# A nanobody on a bacterial esterase-family domain, one trial at a time

The target is a phospholipase/carboxylesterase/thioesterase domain-containing protein from an Eisenbacteria bacterium. The binder is a nanobody, a single antibody domain that makes contact mainly through three loops, CDR1, CDR2 and CDR3.

Target sequence: MSEPPLLRHAMTQVHGRYFVRPPRAASRGGWLVGFHGQAQAADVFLADLERVPRGPEWLLASIQGLNRHYTGRTRSIVASWMTSQDRELAIADNVAWVDTVLDRLELEFGAPRAIVFAGFSQGVAMAYRAGLLARRSCAAIVASGGDVPPEMKTMASRPWPRVLAATGARDEWYTPARLEGDMSFVRARRPDARTLVFDGGHEWSDALIEAVGELLAEIDRDANRPE

Starting binder sequence: QVQLQESGGGLVQPGGSLRLSCAASGLTFIILVMSWYRQAPGKERELVATTIWISGSTQYADSVKGRFTISRDNAKNTVSLQMNSLKPEDTAVYYCNLQELGADGVKEYWGQGTQVTVSS

Predicted structure:
Amino acid sequence: MSEPPLLRHAMTQVHGRYFVRPPRAASRGGWLVGFHGQAQAADVFLADLERVPRGPEWLLASIQGLNRHYTGRTRSIVASWMTSQDRELAIADNVAWVDTVLDRLELEFGAPRAIVFAGFSQGVAMAYRAGLLARRSCAAIVASGGDVPPEMKTMASRPWPRVLAATGARDEWYTPARLEGDMSFVRARRPDARTLVFDGGHEWSDALIEAVGELLAEIDRDANRPE
Amino acid sequence: QVQLQESGGGLVQPGGSLRLSCAASGLTFIILVMSWYRQAPGKERELVATTIWISGSTQYADSVKGRFTISRDNAKNTVSLQMNSLKPEDTAVYYCNLQELGADGVKEYWGQGTQVTVSS
């Protein structure tokens, strides 16, 4: 009798990419660590992070998804974090990749006073996963234009970091209604989680950039508090 | 099917120590989180300590911080709880909890429990 083929998995090693912009001042400040959207790359998202007020005072890191490929007629190189195939393994691989980058950052630049994870679109799931599953705790998660990943909703309850979640009023993929649905869950974990519905579509908007800057300022004040 | 084997409970005097262990077998997917819970007579079950399996990150209930340490052995799929400076208030049945990350999300499994008694 003919049997179906056997599926197997094995761990392998690949080189990933990440960009770092050290703080311009002699600062022991925090790290703002970003995760790009689908069909983007880390250099594009680094440029978005650089627009955040207080960005020059923080170390900026933009991590690239491990799955690079050419796209379109231009043959631009883009990356993705995962597909639905072998989802649980991809999640584990992505969290391990984040920890590898953060270990390298600490070795090269010293320990941060605070970490903020920021994601756009597909990268939002990465911001939540890094904030809740990676080795280092974070001060905040910034999530714009993307879902809370489903496994976060079924995990046992635990304290959450601060959350700033956002979308555009005209975002067709991550609507304001979806944001409010996700935030009902997030506020059950962190009652003071904040939302922003900005005037725009599926984008890393100027309004969001200002809100992230305010968040970094709040974290700087908390980190400098004598305790 | 996932099964959890707890060990290490017992009777100890105040100020003493115990080490609990929990080994997981029968996994189809991967361990996301392993935790220890406890339930004292007449009380609700409460979280004591948690470890995120992939990263090793840990969290503790305020009542046990500084006295209890959760640790993992990835090769053996085993989590341990070192309990030092035990107090009568720590008397409870301690339960191992495992959250398995699969294709369809997270499934939760519980051990049978192991009794810890701190007797003055």
């Amino acid at each position: 009798m003919s049997e179906p083929p056997l599926l197997r998995h094995a761990m392998t090693q690949v080189h990933g990419r990440y960009f770092v912009r050290p703080p311009r001042a002699a600062s022991r400040g925090g790290w703002l660590v970003g995760f790009h959207g689908q069909a983007q790359a880390a250099d594009v998202f680094l440029a978005d992070l650089e627009r955040v007020p207080r960005g020059p005072e923080w170390l900026l890191a933009s991590i690239q998804g491990l799955n690079r490929h050419y796209t379109g007629r231009t043959r631009s190189i883009v990356a993705s974090w995962m597909t639905s195939q072998d989802r649980e393994l991809a999640i584990a691989d992505n969290v391990a990749w984040v920890d590898t980058v953060l270990d390298r950052l600490e070795l090269e630049f010293g320990a941060p006073r605070a970490i903020v994870f920021a994601g756009f679109s597909q990268g939002v799931a990465m911001a939540y996963r890094a904030g809740l599953l990676a080795r280092r705790s974070c001060a905040a998660i910034v999530a714009s234009g993307g879902d809370v990943p489903p496994e976060m909703k079924t995990m046992a309850s635990r304290p959450w970091p601060r959350v700033l979640a956002a979308t555009g009023a005209r975002d067709e993929w991550y609507t304001p209604a979806r944001l409010e649905g996700d935030m009902s869950f997030v506020r059950a974990r962190r009652p003071d989680a904040r939302t922003l519905v900005f005037d725009g579509g599926h984008e890393w908007s100027d309004a969001l950039i200002e809100a992230v800057g305010e968040l970094l300022a709040e974290i700087d004040r908390d980190a400098n508090r004598p305790e | 099917q996932v099964q959890l084997q707890e060990s290490g409970g017992g009777l100890v005097q105040p100020g003493g120590s115990l080490r609990l262990s929990c080994a997981a077998s029968g996994l189809t997917f991967i361990i996301l989180v392993m935790s220890w819970y406890r339930q004292a007579p007449g009380k609700e079950r409460e979280l004591v300590a948690t470890t995120i399996w992939i990263s090793g990150s840990t969290q503790y209930a305020d009542s046990v911080k500084g006295r209890f340490t959760i640790s993992r052995d990835n090769a053996k799929n085993t989590v341990s709880l070192q309990m030092n400076s035990l107090k009568p208030e720590d008397t409870a049945v301690y339960y191992c909890n495992l959250q398995e990350l699969g294709a369809d999300g997270v499934k939760e499994y519980w051990g049978q429990g192991t009794q810890v008694t701190v007797s003055s």

Residues are numbered sequentially along each chain as shown, not by an antibody scheme. Every structure and outcome here is computed, judged from the modelled interface rather than measured, so whether any of these designs really binds is unknown.

In the starting model, the nanobody sits across target helices and the loops beside them. From CDR1, F29 and I30 lie against the target's E88, while L32 rests on L133 and M155. From CDR2, I52 meets L133, I54 covers A92 and V95, and S57 lies along R135. S55 touches A134 and R135, and its side chain hydrogen-bonds to the backbone of L133. From CDR3, the Q99 side chain hydrogen-bonds to the backbone of A156, L101 nestles among E88, I91 and E151, and V106 covers E151 and T154. The surface is mixed: greasy patches bordered by charged residues.

Each trial makes its substitution in the current lead, the best design so far, and is compared with it.

## Trial 1: T to R at position 50

On the matter of T to R at position 50, predicted binding suffers, and the starting design remains the current lead. T50, in CDR2, has no steady contact with the target, so no established interaction is lost. The model cannot place R50 reliably either. One plausible cost is fitting a long, charged side chain where a small one stood, but the contacts do not settle it.

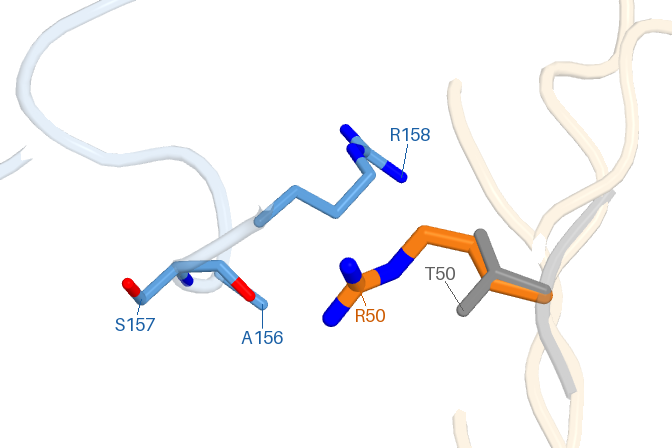
Binder T50 (gray) and its replacement R50 (orange), laid onto the earlier pose, with target residues A156, S157 and R158 in blue. Throughout, dashed lines are the polar contacts of just the one model drawn; the text follows the consensus of the predictions, so the two can differ.

## Trial 2: I to V at position 54

The binder bearing I to V at position 54 is predicted to stick to the target worse than the current lead, which stays in place. I54 is the CDR2 residue that covers the target's A92 and V95. Valine is also hydrophobic but shorter, and its placement is uncertain. The likely loss is greasy surface buried against those two residues.

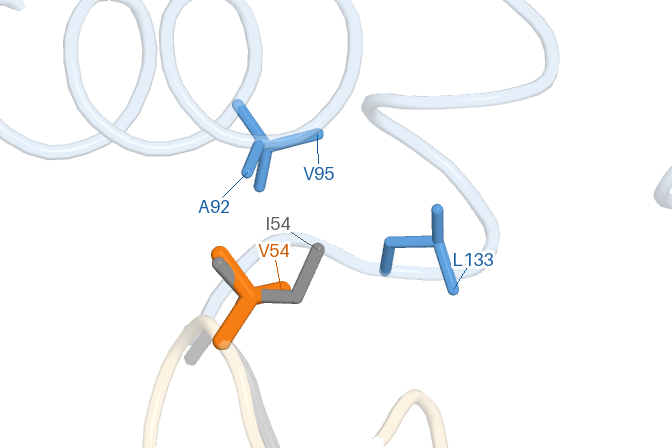
Close-up of I to V at position 54, with target residues A92, V95 and L133.

## Trial 3: S to A at position 57

S to A at position 57 is likely an improvement, by the model's reckoning, and it becomes the current lead. Both S57 and A57 lie against the target's R135, so the direct contact survives. Serine's hydroxyl has no hydrogen bond to the target in the model, so removing it probably costs little. Elsewhere in CDR2, I54 now also reaches L133.

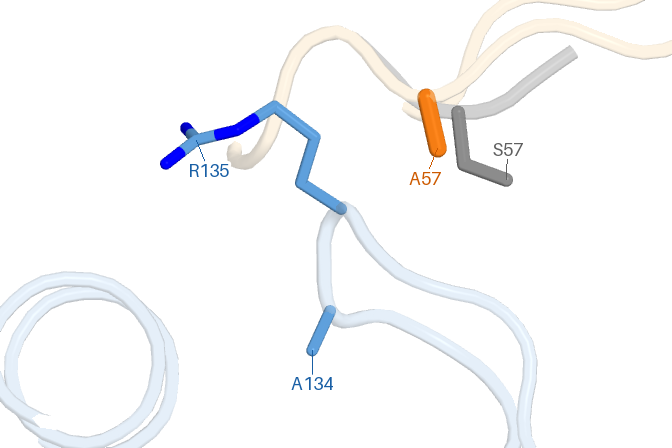
Close-up of S to A at position 57, with target residues A134 and R135.

## Trial 4: Q to H at 99, L to Q at 101 and G to Q at 105

The variant with Q to H at position 99, L to Q at 101 and G to Q at 105 is predicted to bind the target far worse, so the current lead stands. All three positions are in CDR3. Q99 holds the backbone of A156, L101 sits among E88, I91 and E151, and G105 only brushes T154. None of the replacements settles into a trustworthy position. Trading leucine for a polar side chain may well hurt, but this trial cannot divide the blame.

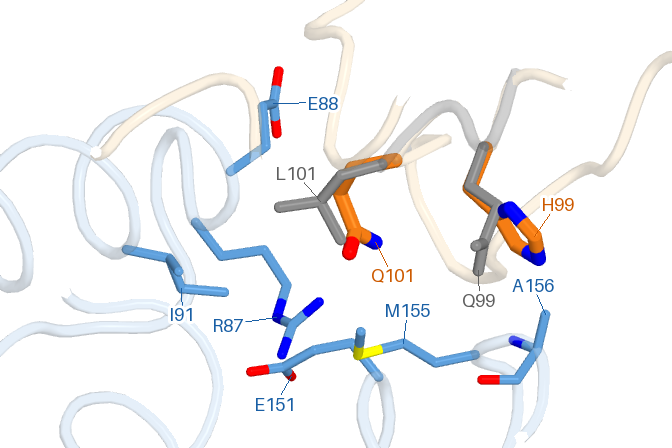
L to Q at position 101 and Q to H at position 99, laid onto the earlier pose, with target residues R87, E88, I91, E151, M155 and A156.

## Trial 5: L to N at position 101

The model suggests that L to N at position 101 leaves affinity for the target far lower than before, and the lead is unchanged. Here the CDR3 leucine is altered alone. It had been packed against the target's E88, I91 and E151, whereas N101 has no dependable placement. Asparagine is polar and shorter, so it probably cannot replace leucine's hydrophobic contact, particularly with I91.

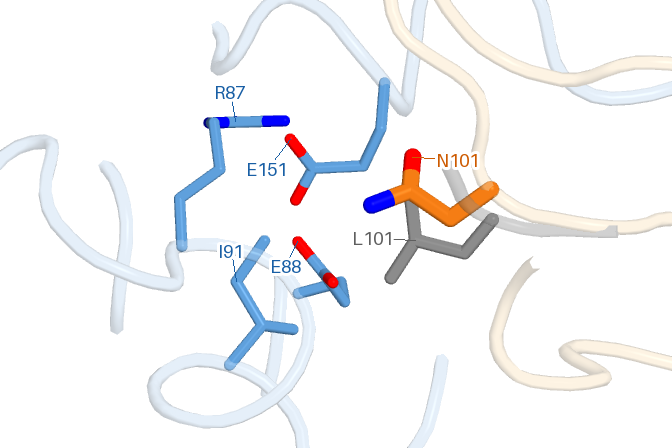
L to N at position 101, laid onto the earlier pose, with target residues R87, E88, I91 and E151.

## Trial 6: I to V at 52, A to S at 57 and Q to V at 99

With I to V at position 52, A to S at 57 and Q to V at 99, predicted binding weakens greatly, and the lead holds. I52 had rested on L133, A57 on R135, and Q99 had bonded to the backbone of A156. All three new side chains are poorly defined in the model. Valine at 99 cannot make glutamine's side-chain hydrogen bond, a likely part of the loss. The serine at 57 also undoes the change from trial 3, but the separate shares remain unknown.

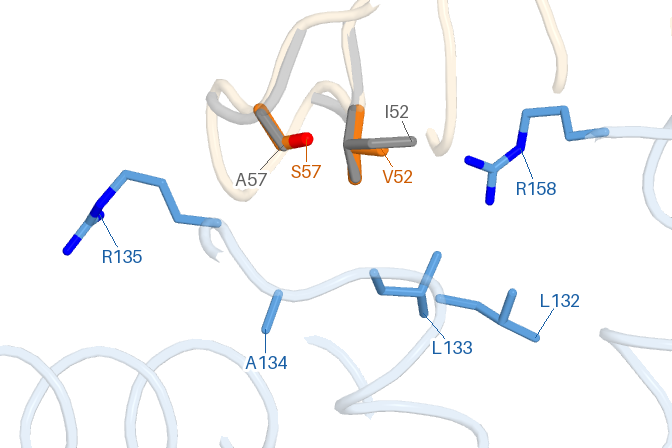
A to S at position 57 and I to V at position 52, laid onto the earlier pose, with target residues L132, L133, A134, R135 and R158.

## Trial 7: S to Y at position 55

On the matter of S to Y at position 55, predicted binding suffers badly, and the lead does not change. S55 is a small CDR2 residue touching A134 and R135 while its side chain hydrogen-bonds to the backbone of L133. Y55 cannot be placed with confidence. The bulky aromatic ring probably does not fit where serine sat.

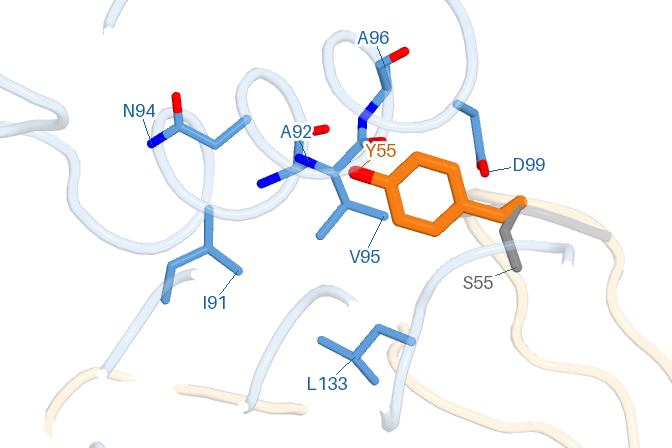
S to Y at position 55, laid onto the earlier pose, with target residues I91, A92, N94, V95, A96, D99 and L133.

## Trial 8: L to Y at position 32

The binder bearing L to Y at position 32 is predicted to stick to the target far worse than the current lead, which is kept. L32, in CDR1, rests on the target's L133 and M155, both hydrophobic. The position of Y32 is unclear. Tyrosine is larger and carries a polar hydroxyl, so it is likely a poorer match for this greasy spot.

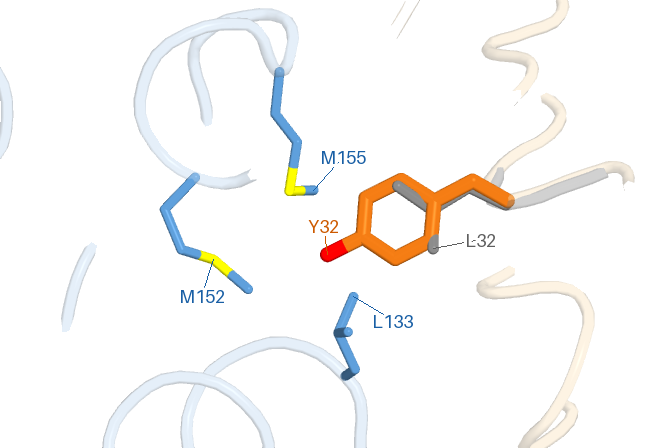
L to Y at position 32, laid onto the earlier pose, with target residues L133, M152 and M155.

## Trial 9: L to V at 32, I to K at 52 and V to T at 106

L to V at position 32, I to K at 52 and V to T at 106 together are likely a severe setback, according to the model, and the lead remains. L32 had covered L133 and M155, and I52 had also met L133. V106 had packed against E151 and T154, with its own backbone hydrogen-bonded to T154. No replacement has a reliable pose. Putting lysine's charge beside L133 is a plausible problem, though the three effects cannot be separated.

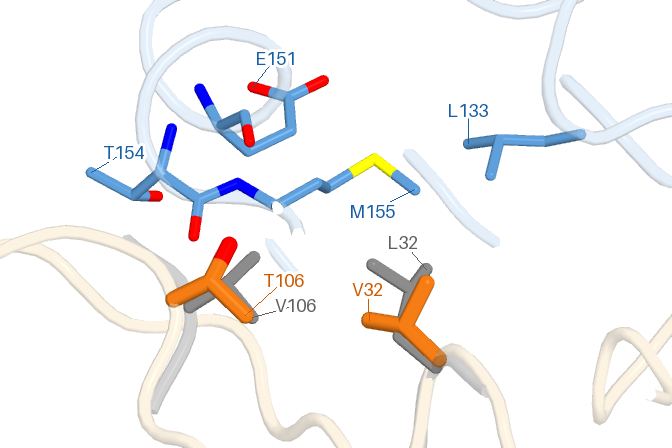
V to T at position 106 and L to V at position 32, laid onto the earlier pose, with target residues L133, E151, T154 and M155.

## Trial 10: V to I at position 33

The V to I variant at position 33 is predicted to bind the target better, and it becomes the current lead. V33, in CDR1, grazes M155; I33 grazes R158 instead. Both contacts are marginal, so they do not really explain the gain. Isoleucine's slightly larger hydrophobic side chain may simply fill the space better.

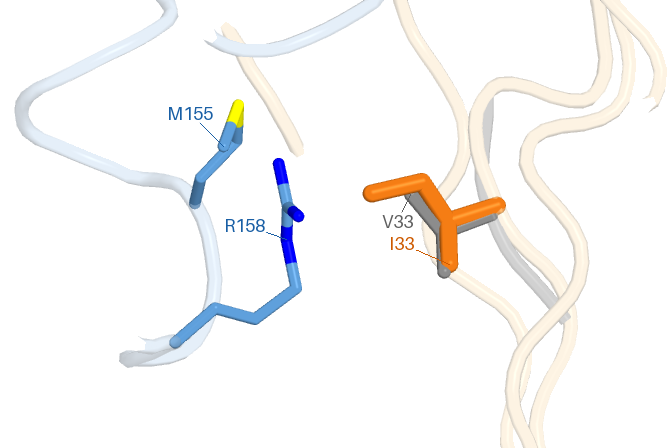
Close-up of V to I at position 33, with target residues M155 and R158.

## Trial 11: S to N at 55, D to K at 104 and G to T at 105

The model suggests that S to N at position 55, D to K at 104 and G to T at 105 leave affinity for the target far higher than before, and the trio becomes the current lead. In CDR2, N55 keeps the side-chain hydrogen bond to the backbone of L133 and the contact with R135, gives up A134, and adds a hydrogen bond to D99. In CDR3, D104 had no lasting contact, whereas K104 lies against P150. T105, like G105, only grazes E151 and T154. Nearby, the backbone of A103 gains a hydrogen bond to R87, while V106 no longer packs against T154. The added polar contacts probably help, but the trial cannot assign credit among the substitutions.

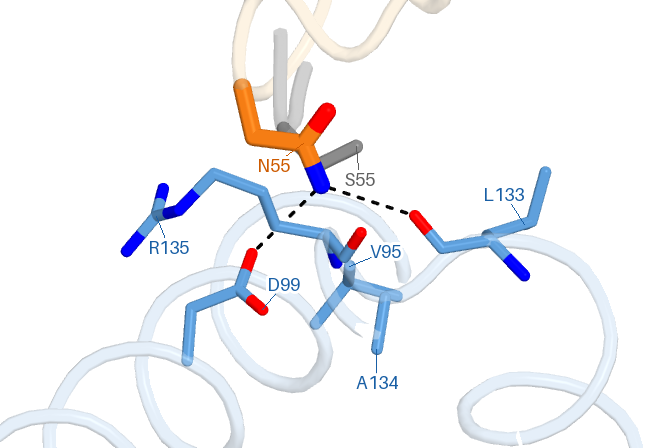
Close-up of S to N at position 55, with target residues V95, D99, L133, A134 and R135.

## Trial 12: V to I at position 106

With V to I at position 106, predicted binding weakens greatly, and the lead is retained. Both side chains pack against the target's E151 and M155, and both residues keep their backbone hydrogen bond to T154. The recorded difference lies in CDR1, where L32 loses M155. Isoleucine's extra bulk may disturb the fit, but the contacts do not account for so large a drop.

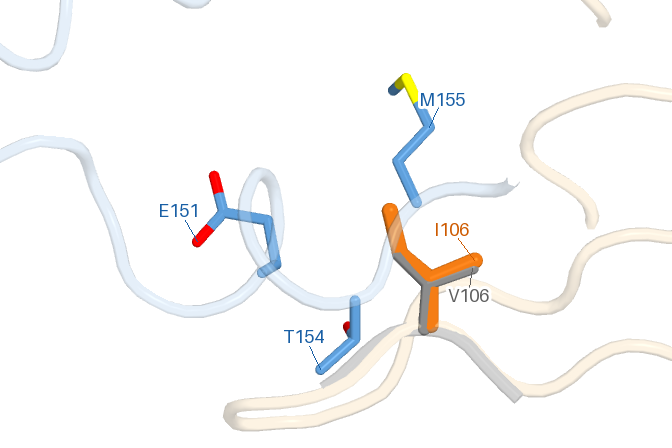
Close-up of V to I at position 106, with target residues E151, T154 and M155.

## Trial 13: F to N at 29, I to Y at 30 and Q to L at 99

On the matter of F to N at position 29, I to Y at 30 and Q to L at 99, predicted binding suffers, and the lead stays put. N29 loses F29's contact with E88, while Y30 keeps the one I30 had. L99 packs against T154 and M155 but gives up the side-chain hydrogen bond to the backbone of A156. The whole binder also shifts: L32 trades M155 for E151, L101 leaves E151, and V106 loses its backbone bond to T154. New contacts, including I33 on L133 and a hydrogen bond from Y37 to the backbone of A156, evidently do not compensate. Which substitution drives the shift is unclear.

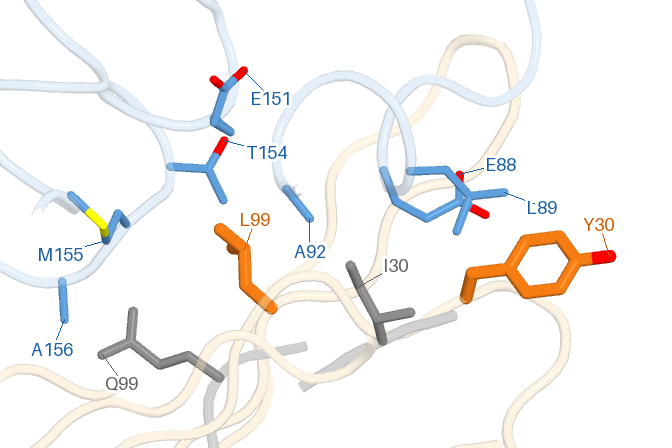
Close-up of Q to L at position 99 and I to Y at position 30, with target residues E88, L89, A92, E151, T154, M155 and A156.

## Trial 14: L to H at position 101

The binder bearing L to H at position 101 is predicted to stick to the target far worse than the current lead, which again survives. L101 packs against E88, I91 and E151; H101 has no dependable pose. Histidine is bulkier than asparagine but still polar, so the likely loss is again leucine's hydrophobic contact.

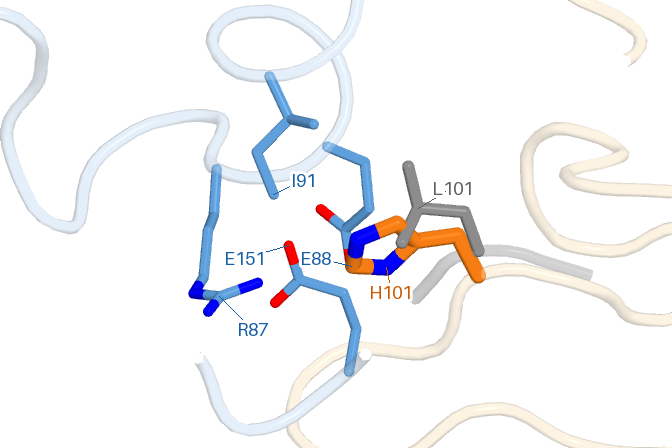
L to H at position 101, laid onto the earlier pose, with target residues R87, E88, I91 and E151.

## The best design

The overall best is the lead from trial 11, carrying S57A, V33I, S55N, D104K and G105T. It is predicted to bind far better than the starting design, with moderate confidence in its modelled interface.

Final binder sequence: QVQLQESGGGLVQPGGSLRLSCAASGLTFIILIMSWYRQAPGKERELVATTIWINGATQYADSVKGRFTISRDNAKNTVSLQMNSLKPEDTAVYYCNLQELGAKTVKEYWGQGTQVTVSS

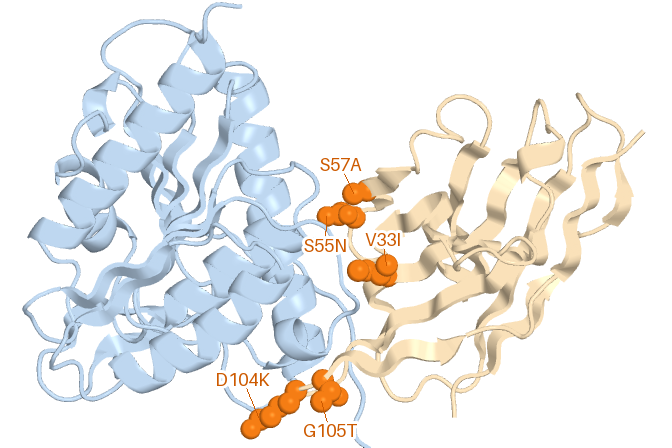
The whole final complex, with the target in pale blue, the binder in pale orange, and the side chains that differ from the start as orange spheres.

## What this target wants from a binder

The predictions most clearly favor leucine at position 101, against E88, I91 and E151. Asparagine and histidine each fare far worse there alone, and glutamine fails in company. Leucine is also favored at 32, facing L133 and M155: tyrosine alone is far worse, and valine appears only in a losing trio. Isoleucine is preferred to valine at 54, over A92 and V95. At 106, valine is preferred to isoleucine, so more hydrophobic bulk is not always better.

Position 55 seems to want a compact polar side chain that can bond to the backbone of L133. Asparagine also reaches D99, though its benefit is not isolated, while tyrosine is strongly disfavored. Glutamine at 99 is worth keeping for its bond to the backbone of A156; histidine, valine and leucine all appear in losing combinations, so that advice is tentative. Isoleucine at 52 deserves similar caution.

Small alanine suits 57, beside R135, and isoleucine suits 33. Lysine at 104 and threonine at 105 belong to a successful trio, but neither is proven alone. The predictions advise against arginine at 50, polar replacements for L101, and a bulky aromatic at 55 or 32.